Substitutions in a nanobody against a DUF2750 domain-containing protein

The target was a DUF2750 domain-containing protein from Gammaproteobacteria: MRYTPTESEYAAVPRMSDGERLDYFLTRVFETDEVWFLKNPMRPFERSLGGTIYLPVWPYRRFASEAALEQWQDCVPSSVSLDHYLEIMLAEQVSPGALIEIMPRGEAAGCVITPVRLRSILEAMIDVGSYHLDG

The starting nanobody, numbered sequentially along its chain, was: QVQLVESGGGLVQSGDSLRLSCTASGRISGFSIMGWYRQAPGKRRELVADIFSAGLTVYADSVKGRFTISRDNTKDTVYLQMNSLKPEDTAVYYCNAYRSGDAAEYWGKGTQVTVSS

The predicted pose of the binder on its target:
């Protein structure tokens, strides 16, 4: 089981479309059982753009760590298991109306998804066993 | 404003096949996810299948192996091939499109699929 991006994957991230970012995030968090986010310093980090709240997430520590060092220097990278993410974070710790921001780059919100939609997708992936980890 | 237009629903017998299609009007390309949901009377709307722009597909367990979702990105059209239909597949099927750049979500008006035993 791999817990870091390959160098090829890392080099490709800047050019990923929104759809590619979403696919990459979903397949990798299902594979690793880790959802990476930032804490500031004791709560999940959320940012506001244009009156909308976003919570950034990443599939690997390396991406979250770089985001903290480069953009959000008061934050520290943290992770939870996929089950904890679904049952606790999405249900209880995301601010009302906030969007999940998938592997953000720069100032603009790029690839975003609602907590309800993300939960639905992840639950379906778990139920069909398409991404089970014993391979 | 994007509108989604479904077609292909109808009344069929158990074991039959149907193919649904959904085309976006207003020509907004770049949907990150297109998919199908369904709602039977007295039940909540449920996911049937999603197809992502990069090729990932996700199916509800109840339809896996019987239904196939596909997407023609040049026409902004999604298809649902429904094989081995069962009475429990009876529902209104809704096309859905999701653009992740701004979290925009669009729904069709639905098409009825009725499977008699």
């Amino acid at each position: 089981m791999r817990y870091t991006p390959t160098e090829s994957e890392y080099a490709a991230v800047p050019r990923m479309s929104d759809g590619e970012r979403l696919d990459y995030f979903l397949t990798r968090v299902f594979e690793t059982d880790e959802v990476w986010f930032l804490k500031n310093p004791m709560r999940p980090f959320e940012r506001s753009l244009g009156g909308t709240i976003y919570l950034p997430v990443w599939p690997y520590r390396r991406f979250a760590s770089e985001a903290a060092l480069e953009q959000w220097q008061d934050c520290v990278p943290s992770s939870v298991s996929l089950d904890h993410y679904l049952e606790i974070m999405l249900a209880e710790q995301v601010s009302p109306g906030a969007l999940i921001e998938i592997m953000p780059r720069g100032e603009a919100a790029g690839c975003v998804i609602t907590p309800v939609r993300l939960r639905s997708i992840l639950e379906a992936m778990i139920d069909v066993g398409s991404y089970h980890l014993d391979g | 404003q994007v509108q989604l237009v479904e077609s292909g629903g109808g009344l069929v017998q158990s074991g039959d096949s149907l193919r649904l299609s959904c085309t976006a009007s207003g020509r907004i390309s770049g949907f990150s996810i297109m998919g199908w949901y369904r709602q039977a009377p007295g039940k909540r709307r449920e996911l049937v299948a999603d197809i992502f722009s990069a090729g990932l597909t996700v199916y509800a367990d109840s339809v896996k192996g019987r239904f196939t979702i596909s997407r023609d990105n040049t026409k902004d059209t999604v298809y649902l091939q429904m094989n081995s239909l069962k009475p429990e597949d009876t529902a209104v099927y809704y096309c859905n499109a999701y653009r992740s750049g701004d979290a925009a979500e669009y729904w069709g008006k639905g098409t009825q699929v009725t499977v008699s035993s």

All structures and effects on binding were predictions from modelled interfaces, not measurements.

The first candidate changed the binder's CDR3, with Y to Q at position 98 and S to V at position 100. The modelled interface deteriorated sharply. Y98 had hydrogen-bonded to the backbone of target V112 and T114 and rested on I113, while S100 had paired backbones with target V112. No reliable pose emerged, so disruption of this stretch was only a plausible cause. The starting design remained the parent sequence.

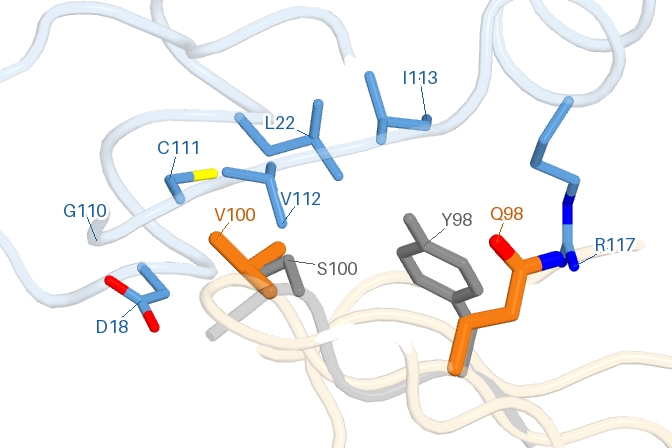
Y to Q at position 98 and S to V at position 100 are overlaid on the parent's pose near target V112 and I113, with old side chains gray, new ones orange and target residues blue. Throughout, dashed lines are the polar contacts of just the one model drawn; a bond that most other predictions lack is treated as absent in the text.

Pairing Y to L at position 59 with D to L at position 102 made the modelled interface much worse. Y59 had only grazed target A124 and V128, and D102 target G110 and V112. Such light contacts did not explain why this candidate lacked a dependable pose.

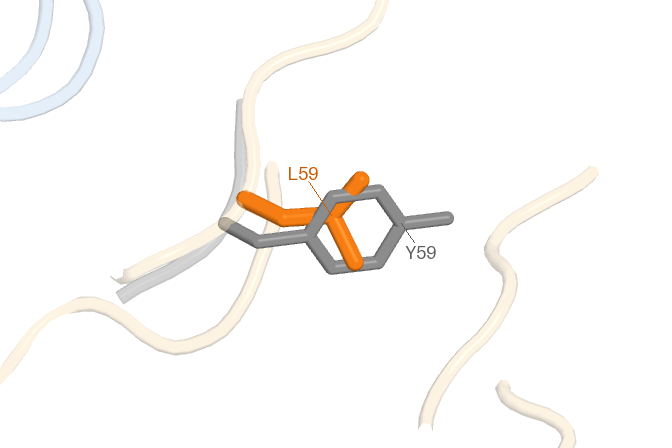
Y to L at position 59 is shown, with no target residue near enough to draw.

With F to E at position 52 and T to S at position 57, both in CDR2, the modelled interface deteriorated greatly. F52 had nestled against target L22, D23, L26 and I121, whereas T57 had just brushed target Y131. The new pose was uncertain, but a carboxylate probably suited neither the hydrophobic patch nor its acidic neighbour.

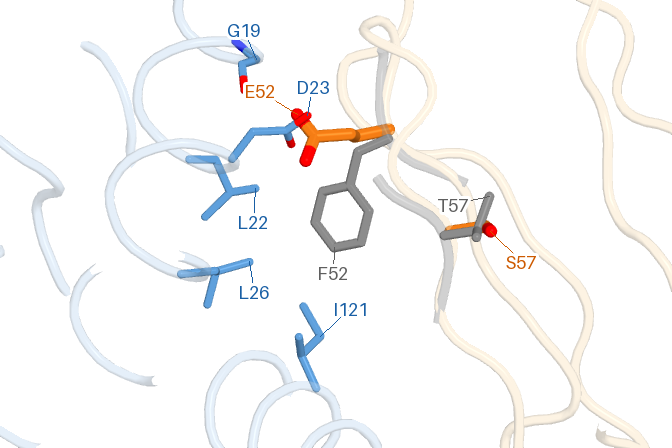
F to E at position 52 and T to S at position 57 are overlaid on the parent's pose, with target L22, D23, L26 and I121.

Another candidate combined F to K at position 52 with S to Y at position 100. Its modelled interface deteriorated severely, leaving no trustworthy placement. Lysine may have brought charge into the same hydrophobic patch, and tyrosine may have crowded the place where S100 had approached target C111 and V112.

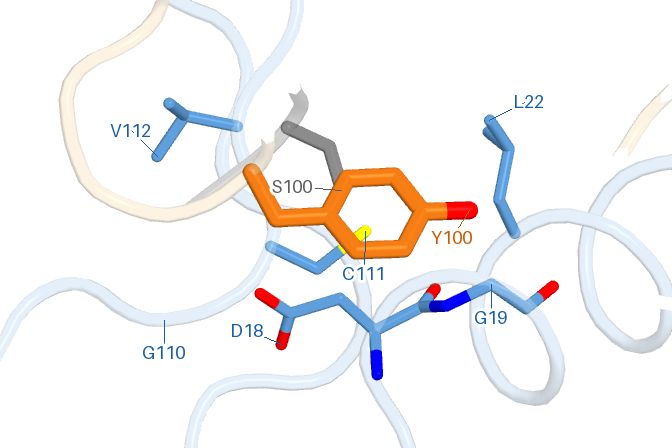
S to Y at position 100 is overlaid on the parent's pose near target C111 and V112.

Y to D at position 98, together with D to V at position 102, produced a large deterioration in the modelled interface. The new contacts could not be established, but a short aspartate seemed unlikely to replace the ring against target I113 or reach the same backbone groups.

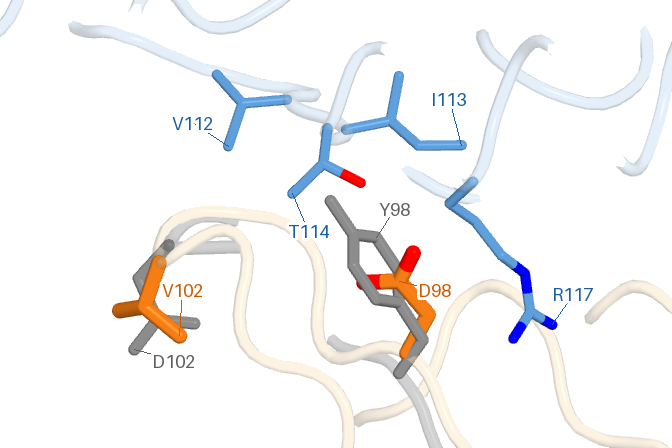
Y to D at position 98 and D to V at position 102 appear with target V112, I113, T114 and R117.

After F to Y at position 52 and Y to H at position 98, the modelled interface deteriorated markedly. Both side chains stayed aromatic, yet no convincing pose was found. The added hydroxyl may have fitted poorly beside target L26 and I121, or histidine may have lacked tyrosine's reach.

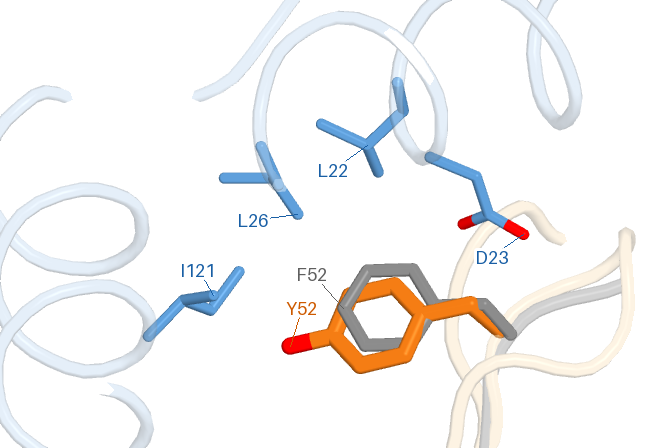
F to Y at position 52 appears among target L22, D23, L26 and I121.

The candidate with I to V at position 33 and Y to A at position 98 had a far poorer modelled interface. I33, in CDR1, had leaned on target L22 and R117. Both substitutions removed atoms, including the whole Y98 ring, and presumably cost packing, although the pose was too uncertain to tell.

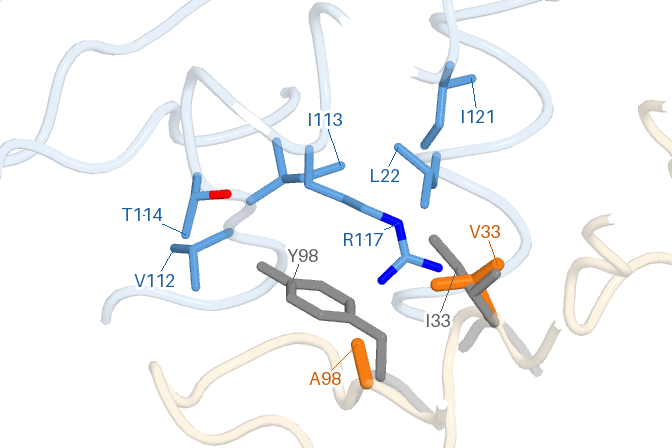
I to V at position 33 and Y to A at position 98 are overlaid on the parent's pose near target L22, I113 and R117.

A to G at position 54 came with Y to P at position 98, and the modelled interface deteriorated steeply. A54 had lain against target E20 and D23. With no reliable new pose, the likely costs were the missing methyl group, the missing ring and proline's constraint on the CDR3 backbone.

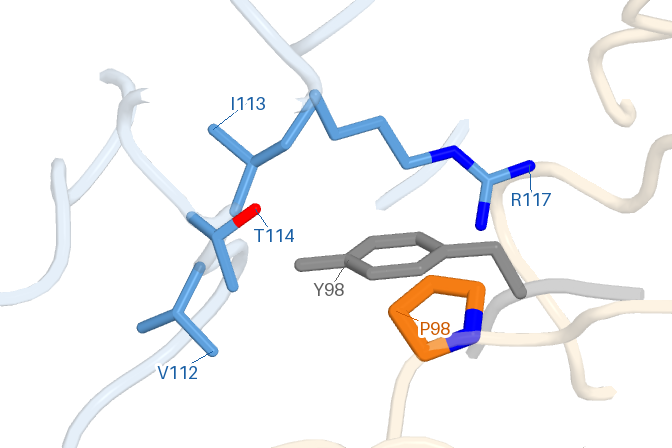
Y to P at position 98 is shown beside target V112, I113, T114 and R117.

With T to I at position 57 and Y to H at position 59, the modelled interface improved. Where threonine had hardly met the target, I57 formed a backbone-to-backbone hydrogen bond with target H132 and packed against D134. Isoleucine favors an extended backbone, which may have helped this pairing. H59 stayed peripheral, and binder G101 lost its hydrogen bond to target D18. Neither substitution was tested alone, and both entered the parent sequence.

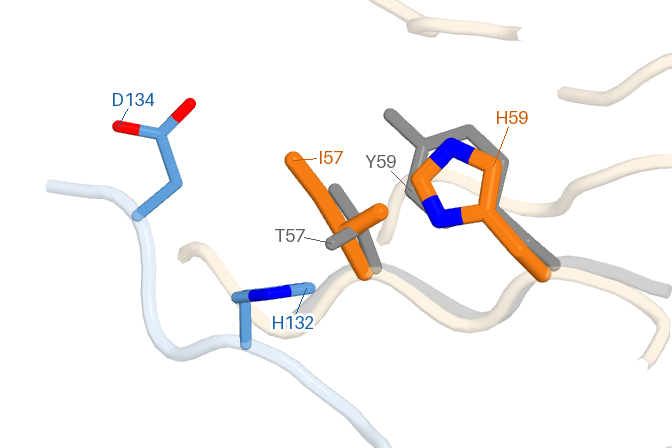
T to I at position 57 and Y to H at position 59 appear with target H132 and D134.

D to F at position 50 and A to H at position 54 left the modelled interface much worse than the parent's. Phenylalanine could not keep the salt bridge from D50 to target R117, and histidine may have been too bulky for alanine's place against target G19, E20 and D23. No dependable pose distinguished these explanations.

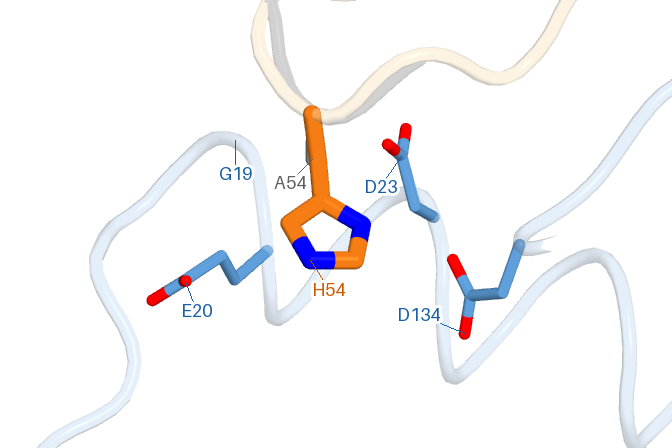
A to H at position 54 is shown near target G19, E20 and D23.

S to A at position 100 came with G to R at position 101, and the modelled interface improved greatly. A100 kept the backbone pairing with target V112 and added packing against D18 and C111. Whereas glycine had only skimmed target D18, R101 packed against it and made a backbone hydrogen bond to it. Binder S32 also bonded to D18, and binder L47 met target S120. These gains apparently outweighed the loss of the D50 salt bridge, the I33 contact with target R117 and the Y98 bond to target T114. Both substitutions were carried forward.

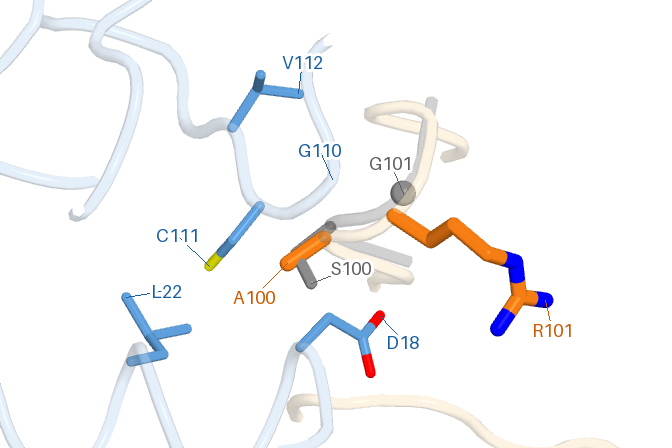
S to A at position 100 and G to R at position 101 appear with target D18, C111 and V112.

On its own, G to L at position 55 caused a large deterioration in the modelled interface. L55 kept glycine's backbone pairing with target D134 but lost the hydrogen bond to target D23. Its neighbours A54 and L56 lost contact with target E20 and L133, respectively, although L56 gained target T27. This turn probably needed glycine's small size or backbone freedom.

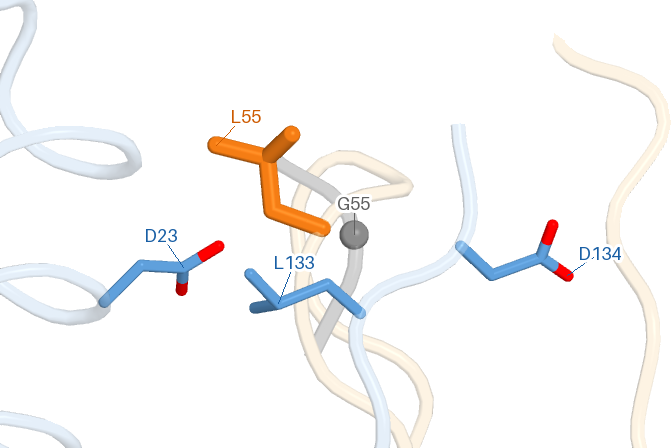
G to L at position 55 is shown with target D23, L133 and D134.

The modelled interface of the candidate carrying I to R at position 33 and Y to R at position 98 deteriorated sharply. In the parent sequence, I33 had packed against target L22, and Y98 against target I113 and R117. The candidate could not be placed reliably, perhaps because two positive charges suited neither the nonpolar surface nor the target's arginine.

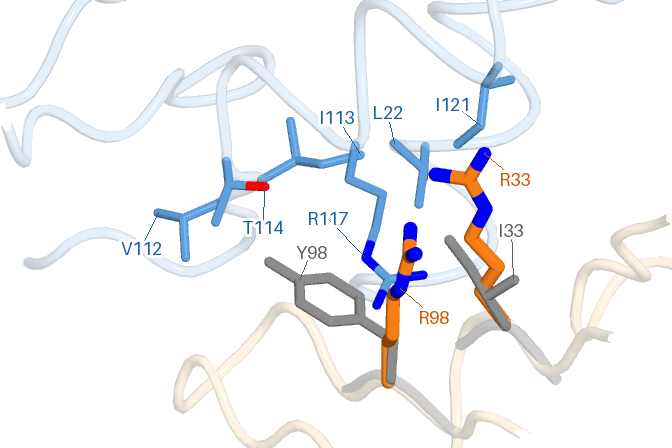
I to R at position 33 and Y to R at position 98 are overlaid on the parent's pose near target L22, I113 and R117.

Following R to P at position 101 and A to G at position 103, the modelled interface deteriorated greatly. Proline still touched target D18 but, having no amide hydrogen, lost the backbone bond to it. The bond from binder S32 to D18 also disappeared, and G103 gave up alanine's faint contact with target L99. A looser hold around target D18 was a likely contributor.

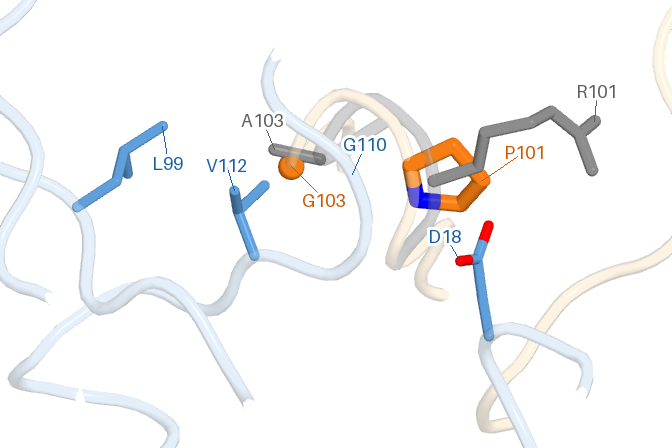
R to P at position 101 and A to G at position 103 appear with target D18, L99 and V112.

The single substitution S to D at position 32 improved the modelled interface. Serine had hydrogen-bonded to target D18, whereas aspartate bonded to the backbone of target G19. This put two negative charges close together, but binder R101 exchanged its backbone bond for a salt bridge with D18, which may have offset the repulsion. D32 joined the parent sequence.

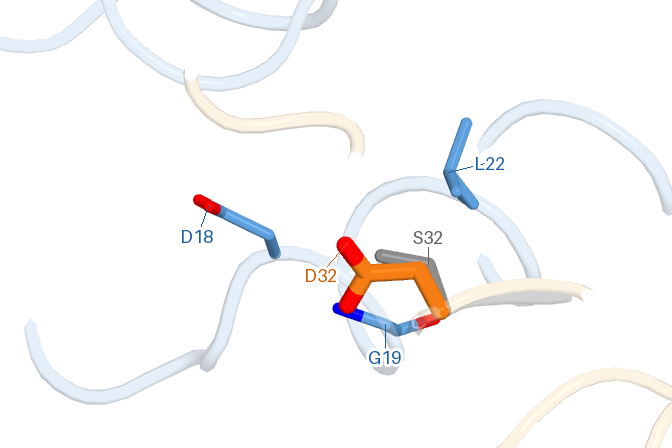
S to D at position 32 is shown beside target D18, G19 and L22.

Combining D to A at position 32 with F to S at position 52 made the modelled interface far worse. A32 had no stable target contact, and S52 traded packing against target L22, L26 and I121 for a hydrogen bond to D23. That bond apparently could not repay the losses at the two positions.

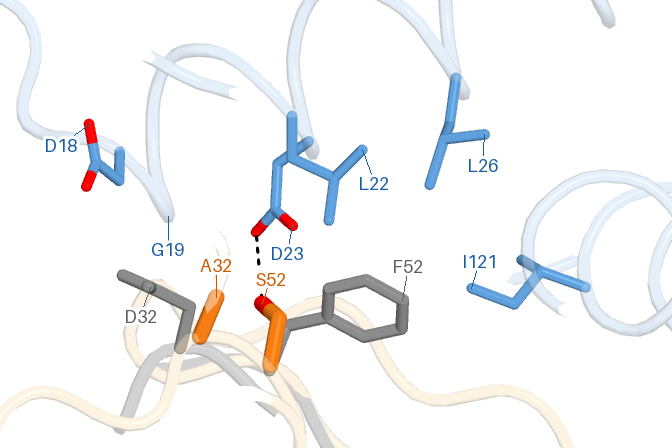
D to A at position 32 and F to S at position 52 appear with target G19, L22, D23, L26 and I121.

The best design carried D32, I57, H59, A100 and R101, and its modelled interface was confidently predicted and greatly improved over the start: QVQLVESGGGLVQSGDSLRLSCTASGRISGFDIMGWYRQAPGKRRELVADIFSAGLIVHADSVKGRFTISRDNTKDTVYLQMNSLKPEDTAVYYCNAYRARDAAEYWGKGTQVTVSS

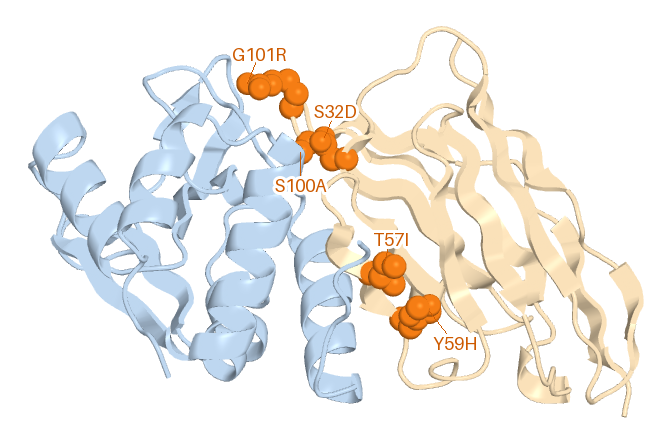
The final complex is shown with the target pale blue, the binder pale orange and side chains that differ from the start as orange spheres.

Overall, the predictions favored a binder with phenylalanine at position 52 against target L22, L26 and I121, and tyrosine at 98 along target V112, I113 and R117. Every candidate replacing either fared much worse, although each carried a second substitution. They also favored small residues at close approaches, namely alanine at 54 and 100 and especially glycine at 55, alongside isoleucine at 57 pairing with the target backbone. Around target D18 and G19, the preferred combination was aspartate at 32 and arginine at 101.

Binder N96 and E105 supplied polar partners for target R117, while the D50 salt bridge appeared dispensable, being absent from the best design and present in several much poorer ones. The predictions argued against charge facing the hydrophobic patch, bulk in the CDR2 turn and proline at the contacting positions of CDR3.